Swaps in a minibinder against a PaaI family thioesterase

The target, a PaaI family thioesterase from Betaproteobacteria: MSTHAPPQAHPQPFPIAIPFAHHLGLQFYGATEDRAEVRVWLQPPHLNGWGVAHGGLLLTMMDISMALAARSGHQEGPGVATIELKTSFLRPAEGELRGIGTVLQRTVSMAFCEGRVLNAQGDLCAHATATFKFLGGVSAPARPPR

The starting binder: SSKRPDETNEEYARRLIGSKIEYQGQVVEVYYAELLPDGEAVSLSFKMRNPQGKLIRVFNAIYVDDIVEVN

Predicted starting complex, target first:
Amino acid sequence: MSTHAPPQAHPQPFPIAIPFAHHLGLQFYGATEDRAEVRVWLQPPHLNGWGVAHGGLLLTMMDISMALAARSGHQEGPGVATIELKTSFLRPAEGELRGIGTVLQRTVSMAFCEGRVLNAQGDLCAHATATFKFLGGVSAPARPPR
Amino acid sequence: SSKRPDETNEEYARRLIGSKIEYQGQVVEVYYAELLPDGEAVSLSFKMRNPQGKLIRVFNAIYVDDIVEVN
């Protein structure tokens, strides 16, 4: 087996079927407890009329990464549904982008998350907060494993 | 992969639950496994140590052909 950097070093298959992520060419860089990362190298279909990343693409990167983070401790049932997501677009985004979702808090039925999109220089291009509902009504304990 | 010649990818994925695999230089025990709809990759959960030595939960997928089982 090759030795590689931590789980975020190479793209991996998504751990759930996300047809829209595949359609957009998003790559998965791991979902560990409370954090998940997706990346994209911008292509012409991703751009808005000004030639930078469409806000909808950035929103989608954050929605998917936050949802994967929320679900990383709760694989039972059909997963999570986005209840509410609010995004601020802070900087034009170009080149390779990283969408990072983190869990701020979980209850037995919901997860509260934060999303970020960073460019290759580490600049914050977009920020989001979101609420997800665990589907199926049953969830694992909200605590990370020791 | 130690998948058997007469075993489907779905049967193999089911058998992975409770088994040990090698992942990024660590031996980890799989506690969740499900074959993805593409029929080629298995969604897996296991615990591993991060660079700080803390045990963390991982939720990733690995292609059947890339899974390395450990005895």
């Amino acid at each position: 087996m090759s030795t590689h950097a931590p789980p975020q070093a190479h793209p991996q298959p998504f751990p759930i079927a996300i047809p829209f992520a595949h359609h957009l060419g998003l790559q998965f860089y791991g979902a560990t407890e409370d954090r998940a990362e997706v990346r994209v190298w911008l292509q012409p279909p991703h751009l808005n009329g000004w030639g930078v990343a469409h806000g909808g693409l950035l929103l989608t990167m954050m929605d998917i990464s936050m949802a994967l983070a929320a679900r990383s401790g709760h694989q039972e049932g059909p997963g999570v549904a986005t209840i509410e997501l609010k995004t601020s677009f802070l900087r034009p985004a170009e080149g390779e982008l990283r969408g990072i979702g983190t869990v701020l808090q979980r209850t037995v039925s919901m997860a509260f998350c934060e999303g970020r999109v960073l460019n290759a220089q580490g600049d914050l291009c977009a920020h989001a907060t979101a609420t997800f509902k665990f589907l199926g009504g049953v969830s694992a304990p909200a605590r990370p494993p020791r | 992969s130690s998948k058997r010649p007469d075993e489907t990818n779905e049967e193999y994925a089911r058998r992975l639950i409770g088994s040990k695999i090698e992942y990024q230089g660590q031996v980890v025990e799989v506690y969740y496994a499900e074959l993805l709809p593409d029929g080629e990759a298995v969604s897996l959960s296991f615990k591993m140590r991060n660079p700080q030595g803390k045990l963390i939960r991982v939720f990733n997928a690995i292609y059947v052909d890339d899974i390395v089982e450990v005895n």

All structures and binding outcomes here are computed predictions, not laboratory measurements.

1. The binder's A61 and Y63 both rest against the target's P13. How does affinity compare with the starting design, the first parent, after swapping A to S at position 61 and Y to D at position 63? It is predicted to be lower, and no reliable bound pose emerges. Polar groups probably suit the nonpolar proline ring poorly, though neither swap is tested alone.

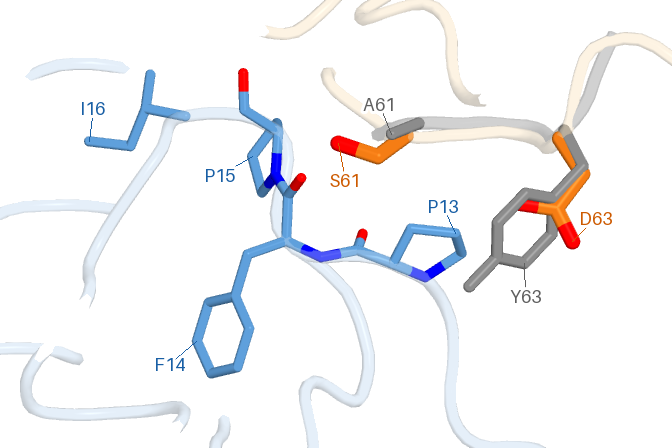
A to S at 61 and Y to D at 63, overlaid on the parent's pose near target P13 and P15, with old side chains gray, new ones orange and target residues blue. Each close-up shows one of several predicted models, with close polar atoms joined by dashes; the discussion ignores those that don't recur across predictions.

2. Neither E22 nor L55 of the binder holds a steady target contact. Do E to L at position 22 and L to P at position 55 make binding weaker or stronger? Probably neither; the prediction is roughly equal, and the parent stays. The new residues also find no lasting partner, which may explain the tolerance, although binder F59 stops packing against target A31.

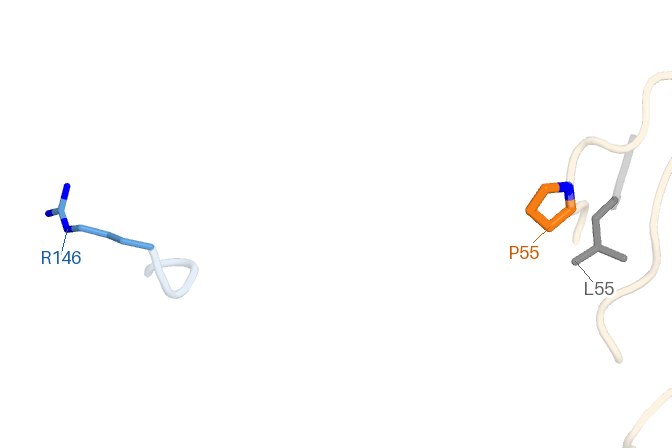
L to P at 55, with target R146.

3. Binder I56 lies against target T32, while binder N60 hydrogen-bonds to target Q12 and the backbone of A31. Is I to Y at position 56 with N to D at position 60 beneficial, detrimental or neutral? Detrimental, by prediction, with no dependable pose. Tyrosine may be too bulky, or aspartate, charged and unable to donate a hydrogen bond, may suit its surroundings badly.

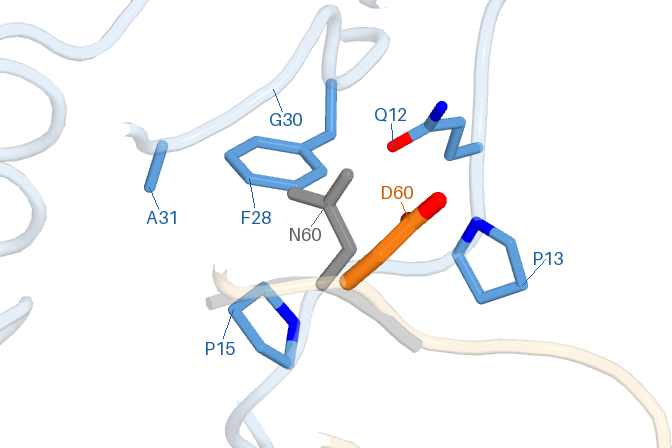
N to D at 60, overlaid on the parent's pose near target Q12 and A31.

4. Binder R57 touches target E33 and pairs with it backbone to backbone. Binder F59 pairs likewise with target A31 and nestles among P15, I16, A31, R71, S72 and Q75. Do R to L at position 57 and F to E at position 59 help or hurt? They are predicted to hurt, leaving the pose uncertain. Burying glutamate where a hydrophobic ring sat is plausibly costly, and losing arginine beside an acidic residue may contribute.

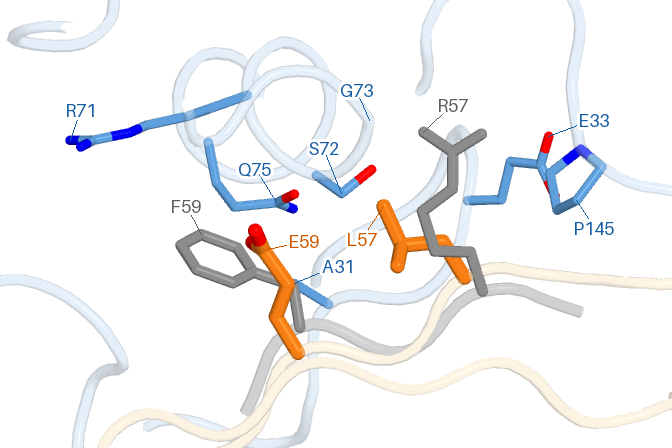
F to E at 59 and R to L at 57, overlaid on the parent's pose near target E33, R71 and S72.

5. Binder M48 has no stable target contact, whereas binder N60 bonds to target Q12 and A31. Does M to E at position 48 with N to D at position 60 bind more tightly than the parent? No, less tightly in the prediction, and without a convincing pose. Aspartate at 60 is shared with round 3, making it a suspect, but it never appears alone.

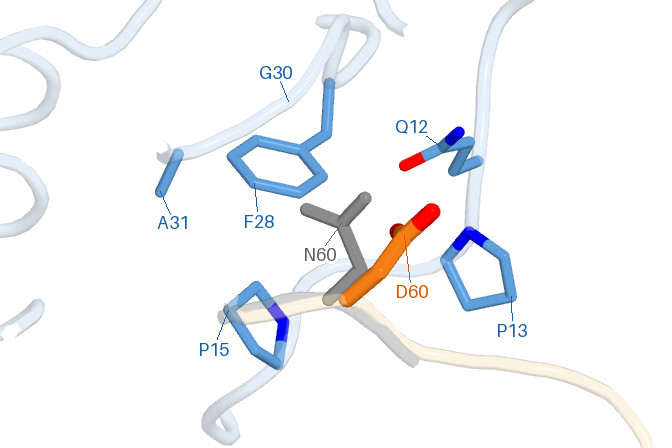
N to D at 60, overlaid on the parent's pose near target Q12, G30 and A31.

6. Suppose only improvements are worth making. Do R to Q at position 57, beside target E33, and F to I at position 59, between target P15 and the helix bearing R71, qualify? They don't; predicted binding goes down and the pose is unreliable. Isoleucine is still hydrophobic, so its shape or the lost arginine may be responsible.

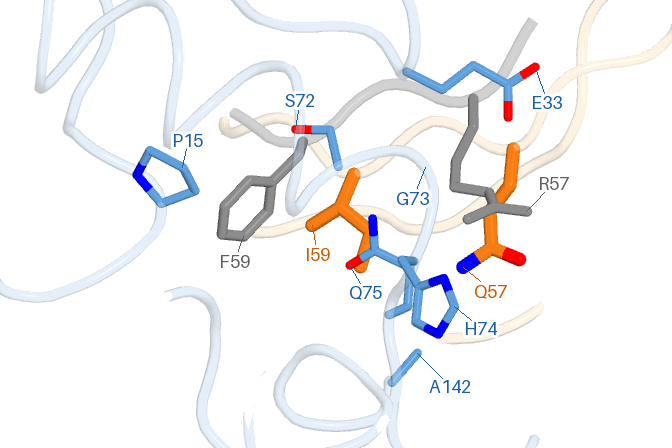
F to I at 59 and R to Q at 57, with target P15, E33 and S72.

7. Imagine a binder differing from the parent only by F to I at position 59, replacing the ring that touches target P15, R71 and their neighbours. How does its affinity compare? It is computed to be lower, again with no trustworthy pose. This swap is enough to do harm without any change at 57. Isoleucine branches right next to the backbone, which may fit this pocket poorly.

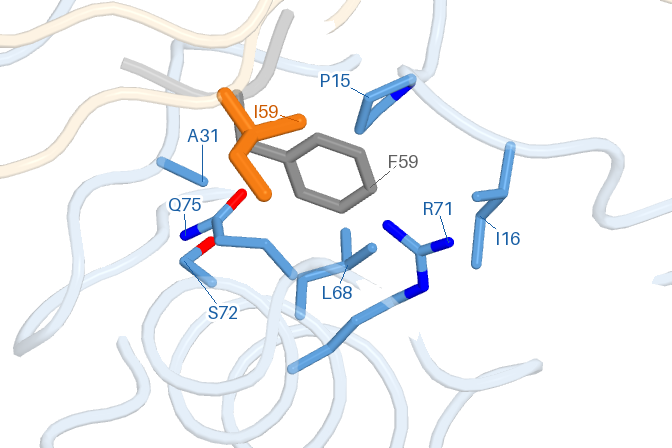
F to I at 59, with target P15, I16, R71 and S72.

8. Binder Y31 grazes target Q75, and binder K47 leans on target P145. Is binding weaker or stronger with Y to F at position 31 and K to N at position 47? Roughly equal, the prediction says, so the parent is kept. F31 brushes target Q75, A142 and R143, N47 brushes P144, and binder E29 gains a salt bridge to target R146. These contacts with the target's tail seem interchangeable.

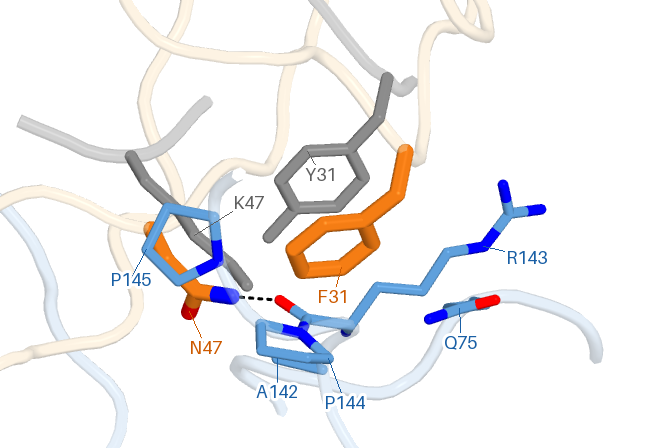
Y to F at 31 and K to N at 47, with target Q75 and A142 through P145.

9. Binder A41 sits against target P13. Which word suits A to V at position 41: beneficial, detrimental or neutral? The predicted effect is detrimental, and no clear binding pose remains. Valine is nonpolar too, so the likely problem is a lack of room beside the proline.

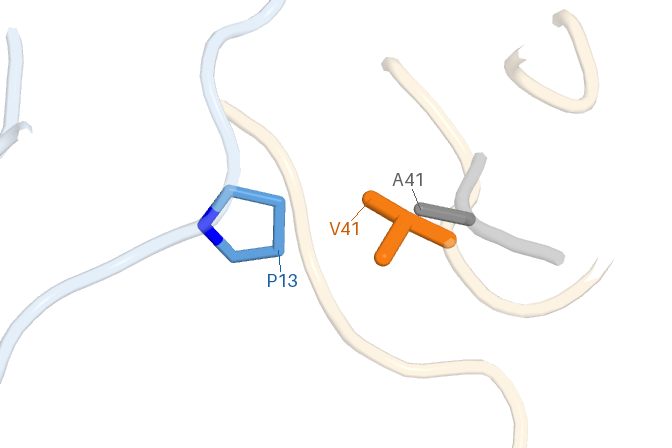
A to V at 41, with target P13.

10. Binder S45 touches and hydrogen-bonds to target Q75, and binder F59 fills the space between target P15 and the helix. Do S to Q at position 45 and F to L at position 59 help or hurt? They are predicted to help, and this variant becomes the parent. The pose shifts: Q45 only skims Q75, while L59 meets P15, R71 and S72 and keeps the backbone bond to A31. Binder I56 gains target E33 and binder A61 gains P15, as binder Y32 leaves Q75. Leucine, branching farther out than isoleucine, may let the binder settle better, but the credit belongs to the pair.

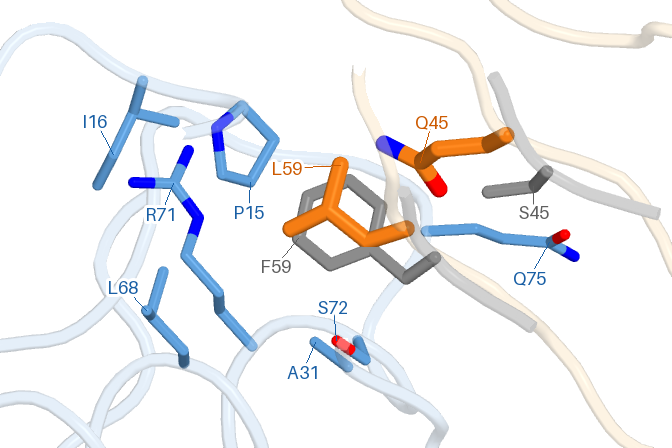
F to L at 59 and S to Q at 45, with target P15, R71, S72 and Q75.

11. Binder L36 covers target P15 and I16, and binder Y63 covers target P13. Does L to I at position 36 with Y to L at position 63 bind more tightly? No, it is predicted to bind far less tightly, with no credible pose. As in round 1, the aromatic ring over P13 is gone, which suggests that it matters, though the altered branching at 36 could also be responsible.

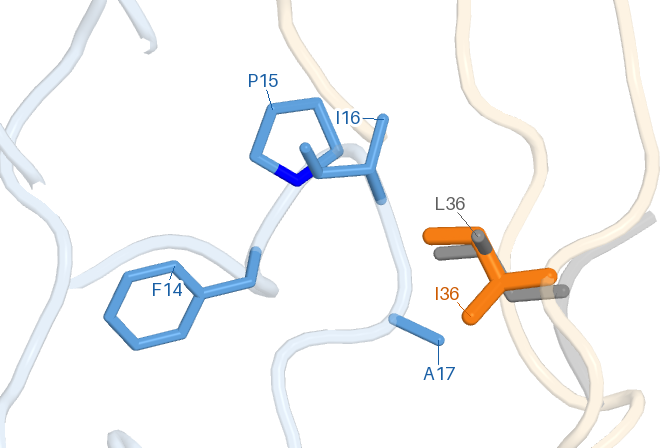
L to I at 36, with target P15, I16 and A17.

12. In the parent, binder N60 hydrogen-bonds to target Q12. On a budget that covers only gains in binding, does N to A at position 60 qualify? It does; predicted binding goes up, giving a new parent. A60 lightly touches target Q12 and P15, so the side-chain hydrogen bond appears dispensable. A small, neutral residue may sit here more easily than asparagine or aspartate.

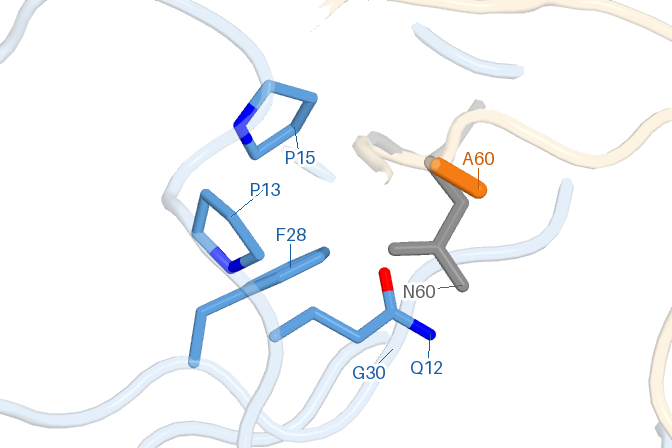
N to A at 60, with target Q12, P13 and P15.

13. Binder N50 makes no consistent target contact, while binder A61 touches target P13 and P15 and bonds through its backbone to Q12. How does affinity compare after N to Y at position 50 and A to P at position 61? It is predicted to be far lower, with the pose unresolved. Proline lacks a backbone NH and distorts strands, so it may break the link to Q12; the tyrosine's share is unknown.

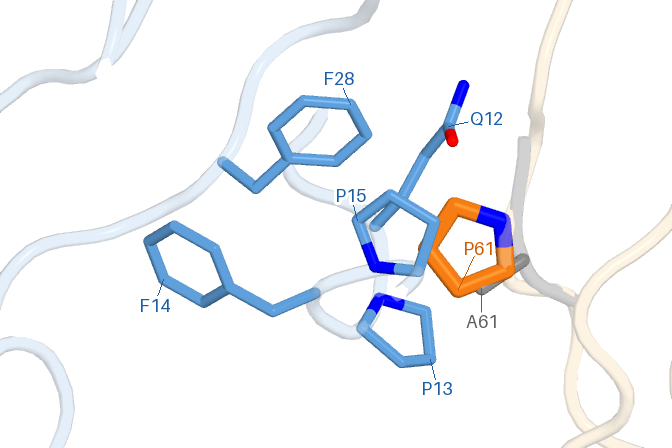
A to P at 61, overlaid on the parent's pose near target Q12, P13 and P15.

14. Binder Q45 skims target H74 and Q75, and binder N50 still has no regular partner. Do Q to H at position 45 and N to S at position 50 give weaker or stronger binding? Weaker, according to the prediction. H45 grazes target R71, S72 and H74, S50 finds no steady contact, and binder I56 loses target E33. These small changes do not clearly explain the decline.

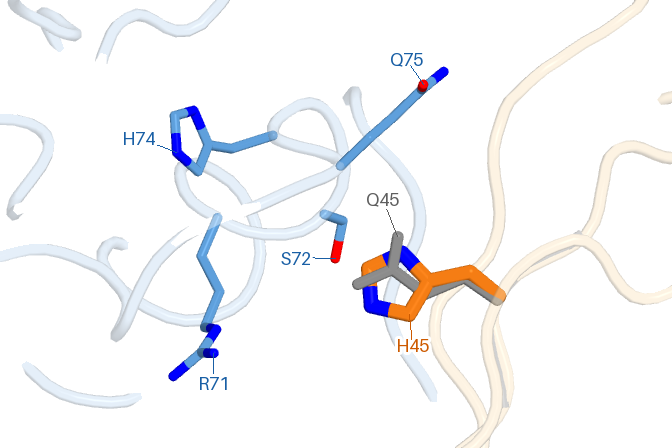
Q to H at 45, with target R71, S72, H74 and Q75.

15. Binder V58 makes only slight contact with target A31 and T32. Is V to I at position 58 beneficial, detrimental or neutral? Detrimental, as computed, even though I58 now packs against T32. The extra bulk may crowd the place where the binder's strand meets the target's.

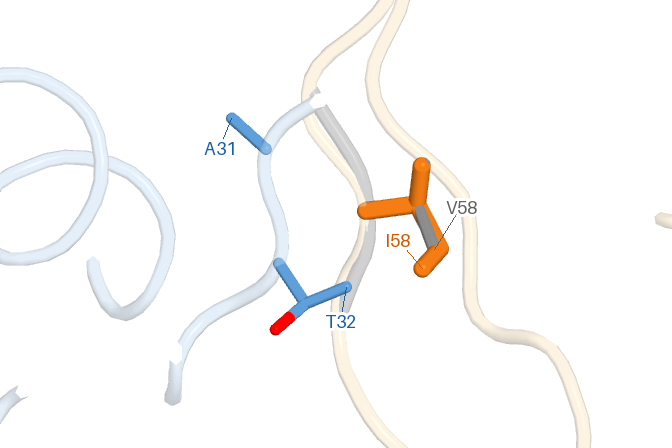
V to I at 58, with target A31 and T32.

16. Does V to L at position 58, replacing that same light touch on target A31 and T32, help or hurt? It is predicted to hurt a great deal. L58 presses on T32 and binder Q45 gains a hydrogen bond to the target's S72 backbone, but binder A41 loses target P13 and binder L59 loses R71. A larger side chain here seems to lever other contacts apart.

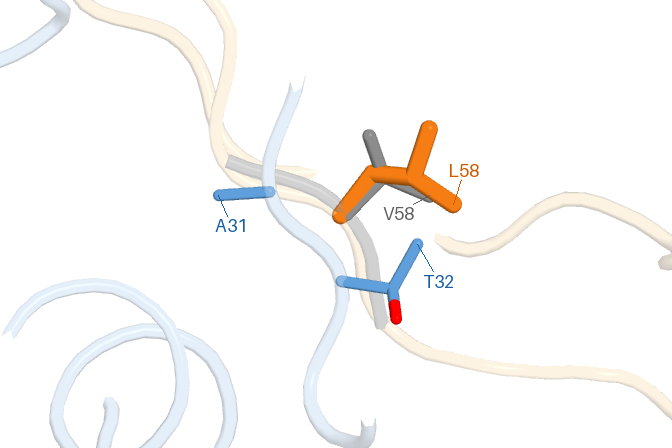
V to L at 58, with target A31 and T32.

17. Binder I56 rests on target T32 and E33, near binder V58 with its faint contacts to A31 and T32. Does I to V at position 56 with V to A at position 58 bind more tightly? Yes, more tightly by prediction, and it takes over as the parent. Both residues keep their partners, and binder N50 gains a hydrogen bond to target D34. Binder L36, P37 and L59 lose target I16, A17 and S72, respectively. Less bulk around T32 probably eases the fit, consistent with rounds 15 and 16, though neither swap is isolated.

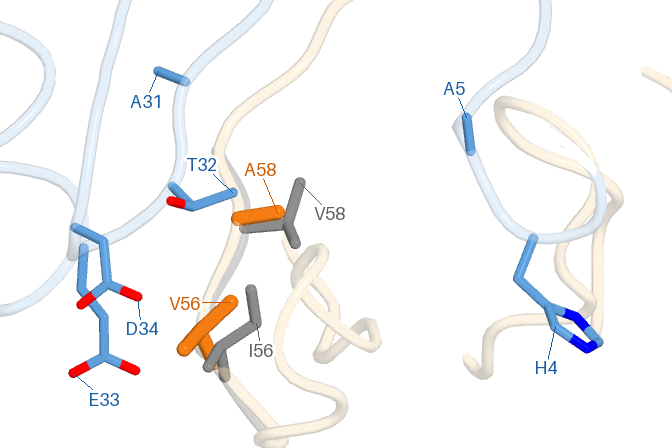
I to V at 56 and V to A at 58, with target A31, T32, E33 and D34.

18. Binder Q45, in a strand, now lies against target Q75. If only tighter binders earn a place, does Q to P at position 45 qualify? It doesn't; predicted binding falls steeply. P45 hardly reaches Q75. Binder R57 trades its salt bridge with target E33 for one with E76, and binder L59 gains Q75, but binder Y31 loses its hydrogen bond to Q75 and binder S43 its packing on P15. Proline likely distorts the strand and displaces its neighbours.

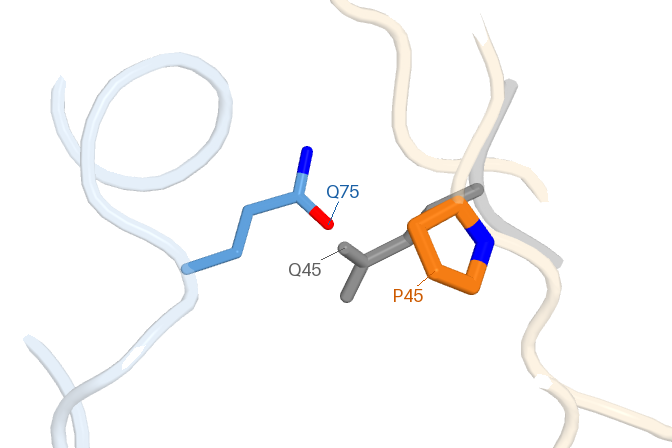
Q to P at 45, with target Q75.

The best design comes from round 17 and carries the swaps of rounds 10, 12 and 17. It is predicted to bind far better than the starting binder, with a confidently modelled interface.

Its sequence: SSKRPDETNEEYARRLIGSKIEYQGQVVEVYYAELLPDGEAVSLQFKMRNPQGKLVRALAAIYVDDIVEVN

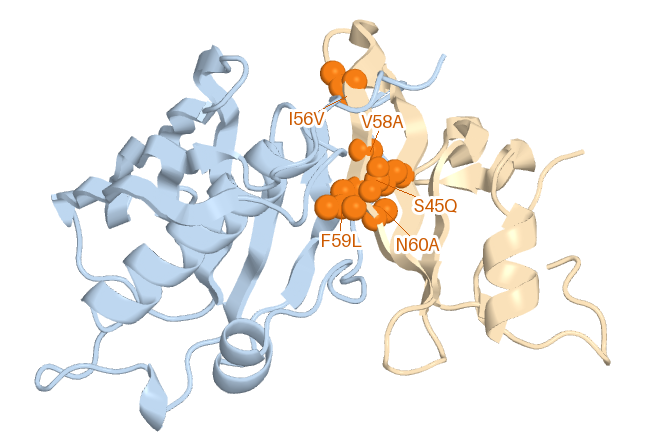
The final complex, with the target pale blue, the binder pale orange and side chains that differ from the start as orange spheres.

The predictions favor a binder strand running closely along the target, with backbone bonds from binder R57, L59 and A61 to target E33, A31 and Q12. The target's P13 and P15 call for nonpolar cover: small alanines at binder positions 41 and 61, the ring of Y63, and L36. At binder position 59, between target P15 and R71, the favored residue is leucine, introduced together with Q45. Small side chains are favored around it: valine at 56 and alanine at 58 and 60.

Polar contacts complete the modelled interface, with binder R57 forming a salt bridge to target E33, and binder Y23, Y31, S43 and N50 hydrogen-bonding to target Q12, Q75, the P15 backbone and D34. The predictions argue against added bulk at binder positions 41 and 58, isoleucine at 59 and proline at 45. On the less certain evidence of paired swaps, they also disfavor acidic residues at 59 and 60, serine or proline at 61, and removing the ring at 63.